Biochemist: What is the target, and where does the binder sit?

Structural biologist: It is an ABM domain-containing protein from Rhodobacterales. The binder, a nanobody, covers a helical stretch and the neighboring strands. All structures and binding effects here come from prediction, not from laboratory measurement.

Biochemist: Here are the sequences, each numbered sequentially rather than by an antibody scheme.

Target: MGIARIRMIDFFNAEDSHAFEKEYVKIAGSLLPLATNLIMTRTSDESLLHIAIYNNEQDADASLAPIQKFMSEYQKLFKDTMYLHGPVSLNHVKLDEG

Starting nanobody: QVQLQESGGGLVQAGGSLRLSCKASGIIFSLYVMTWYRQAPGKERELVALINTRGDIKTVDSVKGRFTISRDNVQNTVYLEMNNLKPEDTAVYYCNAVNKNTDDDYWGQGTQVTVSS

A model of the two together, with the target as the first chain:
């Protein structure tokens, strides 16, 4: 059963949120190699929503230290962070053939 | 103030055993996923074994069957029982505590384990 880890981040200002987004997109795959899906969406100029999906809870737990070390380096930029998690009941992905 | 304090490292001959301990203070220990990492000179820090808040365990293949992680939520301590030690197990071993509901990422100072041939 898949596990989702969800992080909603509000930033103090738009410039920092866009700079963070740009940096994270470059490294996310190498930072969280156990994730089967990494999804990040911009919900406002000052906010991002991130979803990581794992095959099992042990992989999700093993991913906590690397992501939290990365986040701690940027936490001064965060006005607020909200954490959600739970089992994945639907993950429908269509392959884009081009 | 959060502190993670490792102990139990040392010098041991190949085939020997050691038990590492990591005592935590300043956190609600039962809410934290506890992990042992190790770092050999010139190498990246690597996960060795993890025990989550429910007691589920993940152990890397290279130490499976030889190392056992456990936790004592009364004593706020996580253990790594290391048996049949090999020279390739030589490293500084670090205790880590993380909580999936925060950005907290706590590390101990490390304890040296040296396995002679």
């Amino acid at each position: 059963m898949g596990i989702a880890r969800i992080r909603m981040i509000d930033f103090f200002n738009a410039e920092d949120s866009h700079a963070f987004e740009k940096e994270y997109v470059k490294i996310a795959g190498s930072l969280l190699p156990l994730a089967t899906n990494l999804i990040m969406t911009r919900t406002s100029d000052e906010s991002l929503l991130h979803i990581a999906i794992y095959n099992n809870e042990q992989d999700a737990d093993a991913s906590l230290a690397p992501i939290q070390k990365f986040m701690s380096e940027y936490q001064k930029l965060f006005k607020d962070t909200m954490y959600l998690h739970g089992p994945v009941s639907l993950n429908h992905v269509k392959l884009d053939e081009g | 103030q959060v502190q993670l304090q490792e102990s139990g490292g040392g010098l041991v001959q190949a085939g020997g055993s050691l038990r590492l301990s990591c005592k935590a203070s300043g956190i609600i220990f039962s809410l934290y996923v506890m992990t042992w990492y190790r770092q050999a000179p010139g190498k990246e820090r690597e996960l060795v074994a993890l025990i989550n808040t429910r007691g589920d365990i993940k152990t890397v293949d290279s130490v499976k069957g030889r190392f056992t992680i456990s936790r004592d939520n009364v004593q706020n301590t996580v253990y790594l029982e290391m048996n049949n030690l090999k020279p390739e197990d030589t490293a500084v071993y670090y205790c880590n505590a993380v909580n999936k509901n925060t950005d907290d990422d706590y590390w101990g100072q490390g304890t040296q384990v040296t396995v002679s041939s």

How do they meet?

Structural biologist: The nanobody's CDR2 faces the acidic Glu57, Asp59 and Asp61 of the target helix. CDR3 crosses target Leu64 and Gln68 to reach Arg5, Arg7, Tyr83 and His85 on the strands. This design is the initial parent sequence, against which mutations are compared.

Biochemist: The opening round is Ile57Phe + Lys100His + Asn101Gly. What happens?

Structural biologist: Predicted affinity decreases sharply. In the parent sequence, CDR3's Lys100 forms a salt bridge with target Glu57, while Ile57 and Asn101 only graze the target. Losing that charge may matter, but the variant cannot be placed reliably.

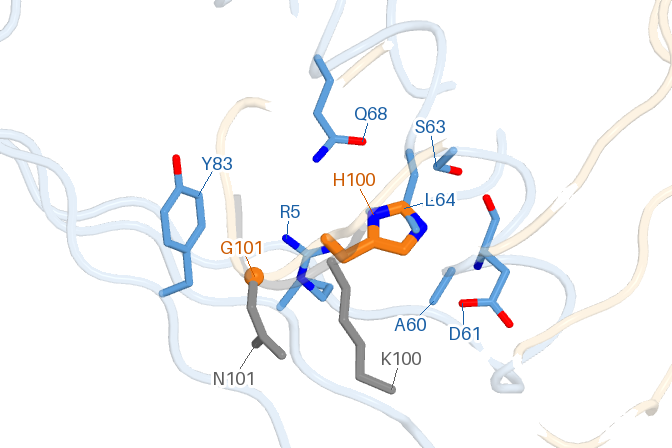
Lys100His + Asn101Gly overlaid on the parent sequence's pose near target Arg5, Leu64 and Tyr83, with old side chains gray, new ones orange and target residues blue. These views use one predicted model apiece and draw its polar contacts as dashes; the description keeps to bonds found in a majority of the models.

Biochemist: And Ile57Phe + Val98Ile + Lys100His?

Structural biologist: That is computed to be strongly unfavorable. Val98 in CDR3 rests against target Leu64, Ala65 and Gln68. Isoleucine is a modest enlargement, but with the binding mode uncertain, its effect cannot be separated from the others.

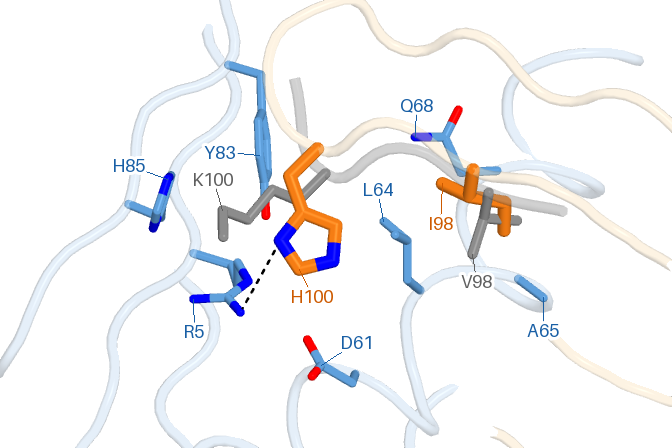
Lys100His + Val98Ile with target Leu64, Ala65, Gln68 and His85.

Biochemist: What about Lys100Gly + Asn101Phe + Thr102Ile, all in CDR3?

Structural biologist: Predicted affinity falls steeply, and no dependable complex emerges. Glycine removes the side chain lying against target Arg5, Leu64 and His85. The other mutations add hydrophobic bulk where Thr102 makes a backbone hydrogen bond to target Gln68.

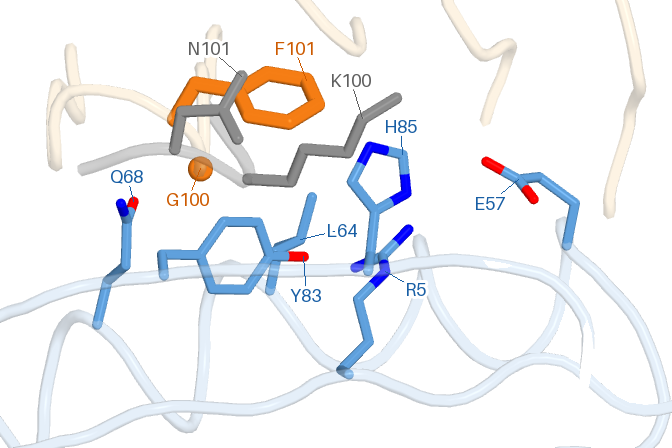
Lys100Gly + Asn101Phe with target Arg5, Glu57, Leu64 and His85.

Biochemist: How does Asn96Phe fare alone?

Structural biologist: It is computed to be very unfavorable. Asn96, at the base of CDR3, just brushes target Ala65. Perhaps the ring is hard to accommodate with this version of the loop, but no trustworthy placement shows why.

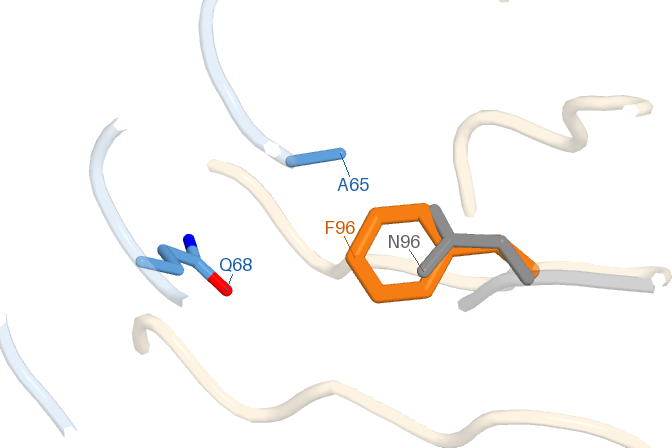
Asn96Phe with target Ala65 and Gln68.

Biochemist: And Lys100His by itself?

Structural biologist: Predicted affinity decreases greatly, leaving the complex unresolved. Histidine is shorter and mostly neutral, so it probably cannot keep the salt bridge to target Glu57, on which this parent sequence may depend.

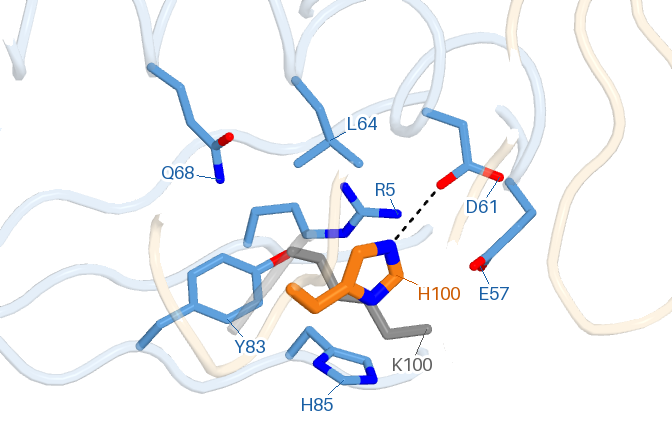
Lys100His with target Arg5, Glu57, Leu64 and His85.

Biochemist: What comes of Arg54Gly + Val98Leu + Asp103Leu?

Structural biologist: A large decrease in predicted affinity. The parent sequence pairs CDR2's Arg54 with target Glu57, and CDR3's Asp103 with target Arg7. Both charges disappear as position 98 changes shape, and the uncertain model singles out no cause.

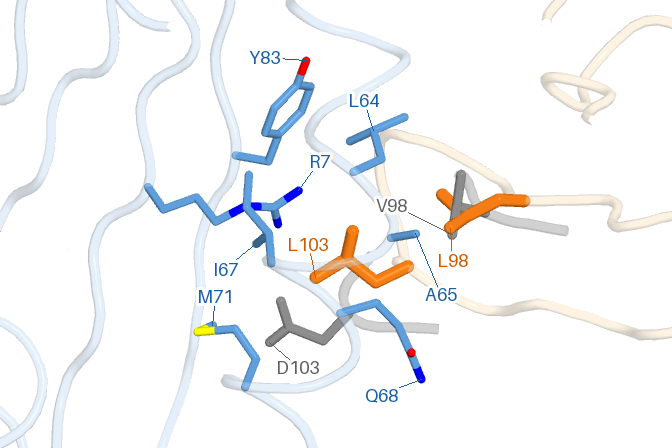
Asp103Leu + Val98Leu with target Arg7, Leu64, Ile67 and Met71.

Biochemist: Next is Leu50Phe + Asp104Arg + Asp105Thr.

Structural biologist: This round is computed to be unfavorable. Leu50 in CDR2 sits against target Asp61 and Ala62, where a ring might crowd the helix. The two CDR3 aspartates make only glancing contact near target Gln68. The new contacts remain unclear.

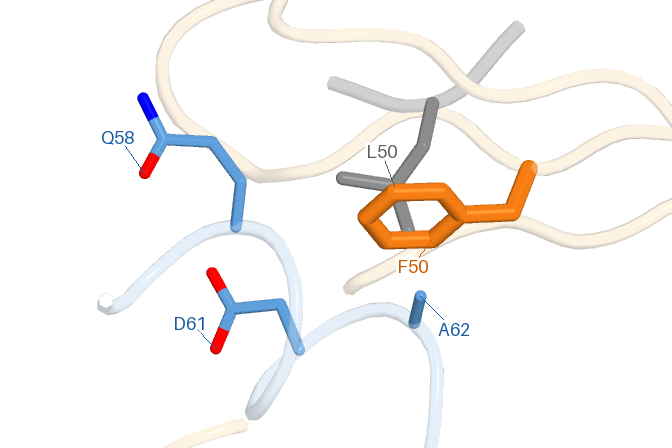
Leu50Phe with target Gln58, Asp61 and Ala62.

Biochemist: And Arg54Asp + Asn99Asp + Asp105Phe?

Structural biologist: Predicted affinity decreases. Asp54 would put a negative charge beside target Glu57, replacing attraction with repulsion. Asn99's backbone bond to target Gln68 could survive in principle, but the model is too uncertain to tell.

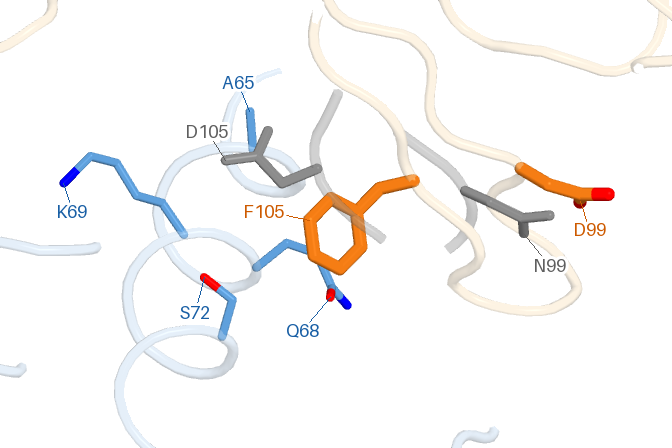
Asp105Phe + Asn99Asp with target Ala65, Gln68 and Lys69.

Biochemist: What does Lys100His + Asn101Gly + Asp103Leu do?

Structural biologist: Predicted affinity increases greatly, making this the new parent sequence. His100 gives up the salt bridge to target Glu57 but keeps its other neighbors, and hydrogen-bonds to target Tyr83. The backbones of His100 and Gly101 now bond to target Arg7. Leu103 trades aspartate's polar contacts for nonpolar ones with target Ile67, Met71 and the stem of Arg7.

Since His100 alone is unfavorable, the mutations appear to cooperate: glycine may let the loop bend toward the strand while leucine anchors it.

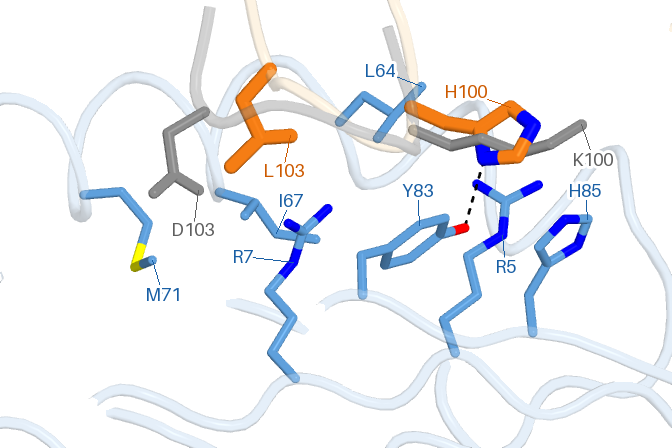
Lys100His + Asp103Leu with target Arg7, Ile67, Met71 and Tyr83.

Biochemist: From there, Leu50Arg + Asn52Gly + Asp56Ser in CDR2?

Structural biologist: The computed effect is highly unfavorable, with no settled binding mode. Glycine cannot supply Asn52's side-chain hydrogen bond to target Asp61, and arginine puts a long, charged group in Leu50's place against the helix. Either could contribute.

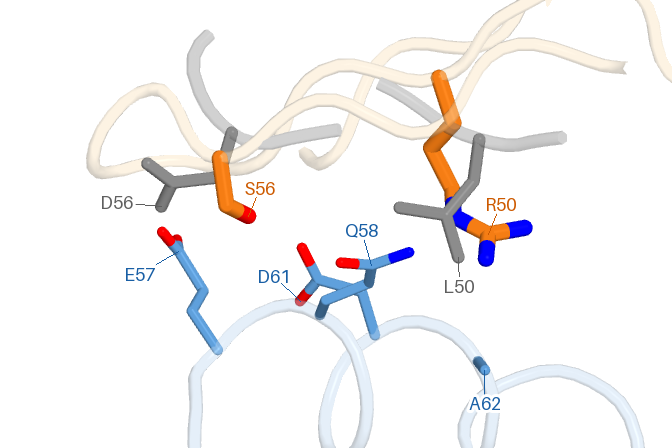
Leu50Arg + Asp56Ser with target Gln58, Asp61 and Ala62.

Biochemist: What about Asp105Asn?

Structural biologist: Predicted affinity is essentially unchanged, so the parent sequence stays. The side chain shifts from target Gln68 to hydrogen-bond with the backbone of target Ala65. Meanwhile His100 loses its backbone bond to target Arg7, so gains and losses may cancel.

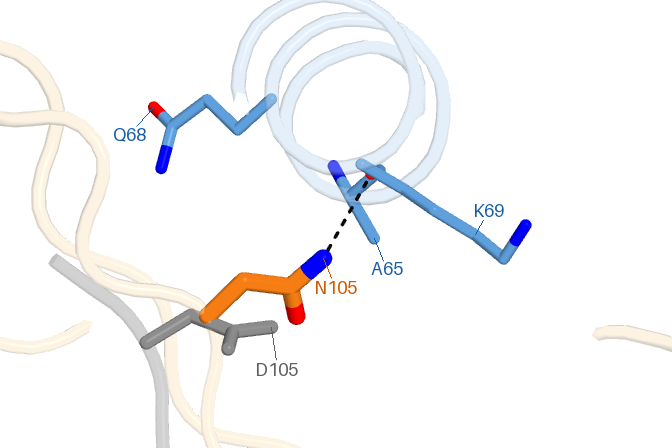
Asp105Asn with target Ala65, Gln68 and Lys69.

Biochemist: And Leu50Met + Asp56Leu + Gly101Ile?

Structural biologist: Predicted affinity drops markedly. Met50 moves from target Ala62 toward Gln58, and Leu56 adds contact with target Glu57. Ile101 touches target Tyr83, but the loop's backbone bonds to target Arg7 vanish, as does His100's bond to Tyr83. I suspect a branched residue disturbs the turn that glycine allows.

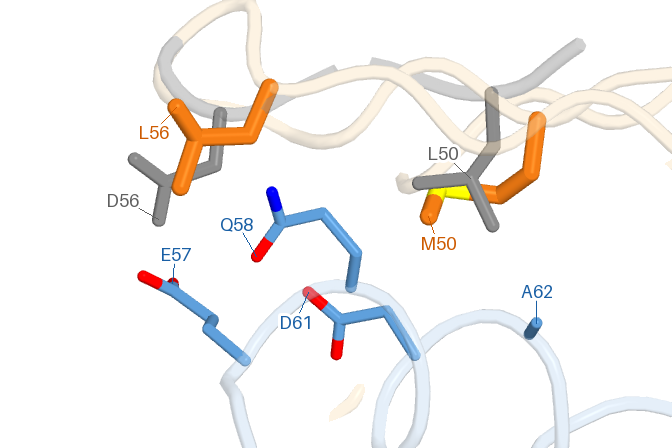
Leu50Met + Asp56Leu with target Glu57, Gln58 and Ala62.

Biochemist: How about Asp105Ala?

Structural biologist: It is computed to be favorable and joins the parent sequence. Alanine touches target Gln68 just as aspartate does, so the contacts do not explain the gain. Its small size may help, since merely removing the charge with asparagine makes little difference.

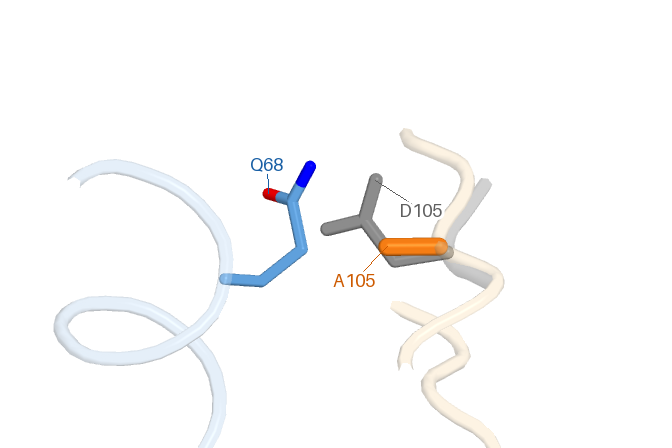
Asp105Ala with target Gln68.

Biochemist: Then His100Leu + Gly101Phe + Ala105Val?

Structural biologist: Predicted affinity decreases substantially. Leu100 retains only target His85 and cannot hydrogen-bond through its side chain. Phe101 skims the surface without bonding to target Arg7, and Leu103 loses target Ile67 and Met71. Val105 still meets target Gln68, suggesting the trouble lies at the loop's tip.

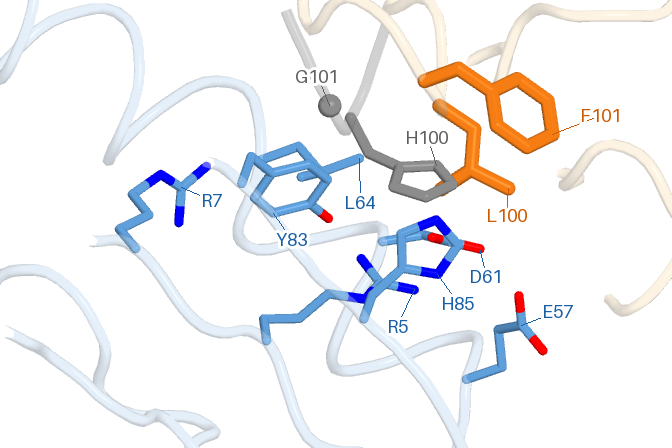
His100Leu + Gly101Phe with target Arg7, Tyr83 and His85.

Biochemist: What of Asp56Gln + Ile57Leu + Ala105Pro?

Structural biologist: Strongly unfavorable, by the computation. The mutated positions keep their contacts with target Gln58 and Gln68, yet His100 loses its bonds to target Arg7 and Tyr83. Proline's rigid backbone might distort CDR3, though this round does not isolate it.

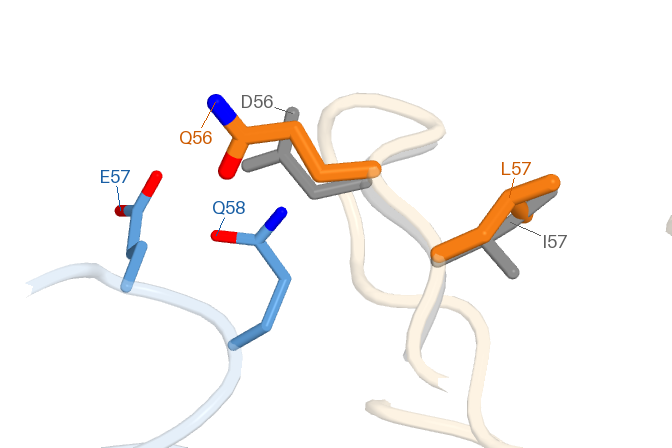
Asp56Gln + Ile57Leu with target Glu57 and Gln58.

Biochemist: And Leu50His + Gly101Pro + Leu103Ala?

Structural biologist: Predicted affinity decreases heavily, and the nanobody's position becomes uncertain. Proline restricts the turn beside target Arg7, alanine is probably too short to reach target Ile67 and Met71, and histidine makes a nonpolar helix contact polar.

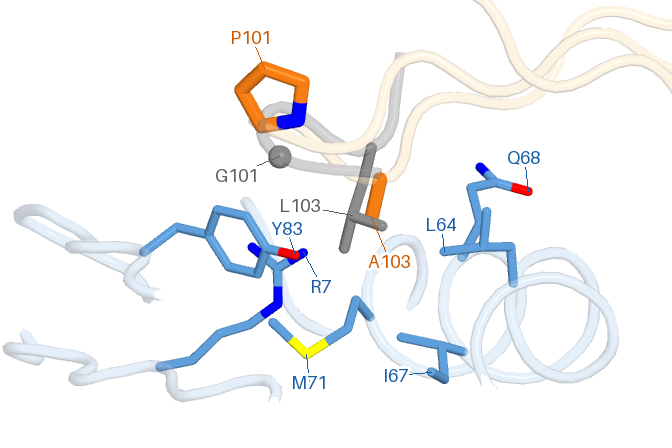
Leu103Ala + Gly101Pro overlaid on the parent sequence's pose near target Arg7, Ile67 and Met71.

Biochemist: What does Ile57Phe do alone?

Structural biologist: It is computed to be unfavorable. Like isoleucine, the ring scarcely reaches target Gln58, while nearby Arg54 loses its salt bridge to target Glu57. The extra bulk may shift CDR2.

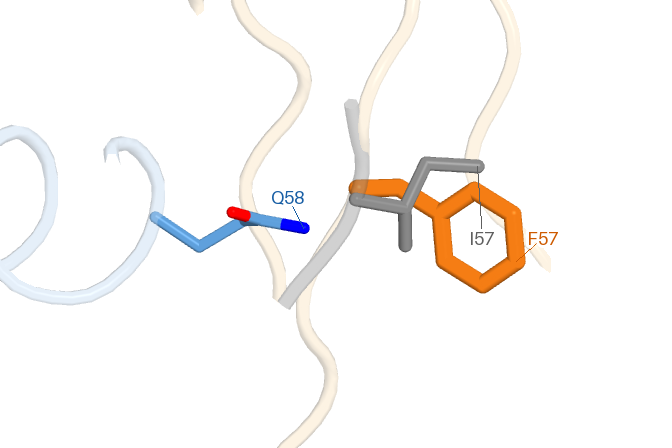
Ile57Phe with target Gln58.

Biochemist: And Asp56Leu + Asn96Phe + Val98Ile?

Structural biologist: Predicted affinity increases, and all three are kept. Leu56 removes a negative charge near the acidic helix and lies along target Glu57 as well as Gln58. Phe96 reaches target Ala65, where asparagine has no steady contact, and Ile98 extends from target Leu64 to Gln68. Asn52 gains a hydrogen bond to target Glu57, although framework Leu47 loses target Ala62.

Each mutation also appears in an unfavorable round, Asn96Phe on its own, so their value seems to depend on the surrounding sequence.

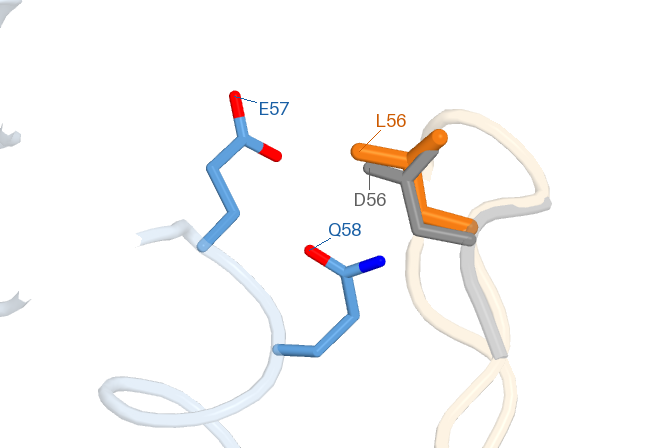
Asp56Leu with target Glu57 and Gln58.

Biochemist: Which design is best overall?

Structural biologist: That one, carrying Asp56Leu + Asn96Phe + Val98Ile + Lys100His + Asn101Gly + Leu103 in place of aspartate + Asp105Ala. Its predicted affinity is far above the starting nanobody's, and its modelled interface is confident.

Final nanobody: QVQLQESGGGLVQAGGSLRLSCKASGIIFSLYVMTWYRQAPGKERELVALINTRGLIKTVDSVKGRFTISRDNVQNTVYLEMNNLKPEDTAVYYCFAINHGTLDAYWGQGTQVTVSS

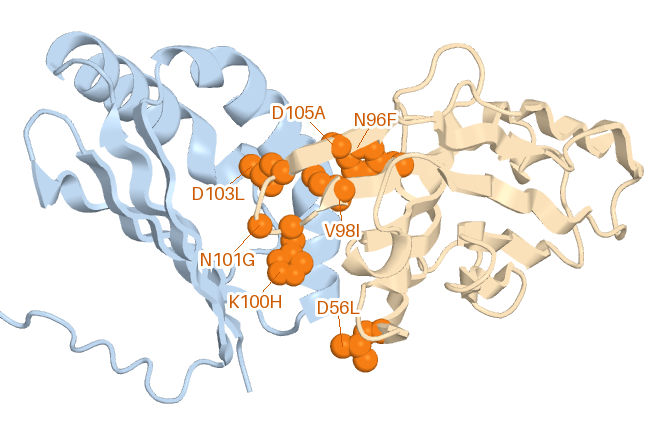
The whole final complex, with the target pale blue, the binder pale orange and side chains that differ from the start as orange spheres.

Biochemist: So what does this target want from a binder?

Structural biologist: At the strands, the predictions favor a combination in CDR3: histidine at 100 to bond with target Tyr83, glycine at 101 for backbone bonding to target Arg7, and leucine at 103 against target Ile67 and Met71. Along the helix, they favor hydrophobic Leu50, Leu56, Phe96 and Ile98, with a small alanine at 105. The helix's acidic end is met by the binder's Asn52, Arg54 and Lys58, which supply hydrogen bonds and salt bridges.

They disfavor phenylalanine at binder position 57, and His100 or Phe96 introduced alone into the starting sequence. On the weaker evidence of combined mutations, avoid bulk or proline at 101, proline at 105, replacing Leu50 and removing Arg54's positive charge.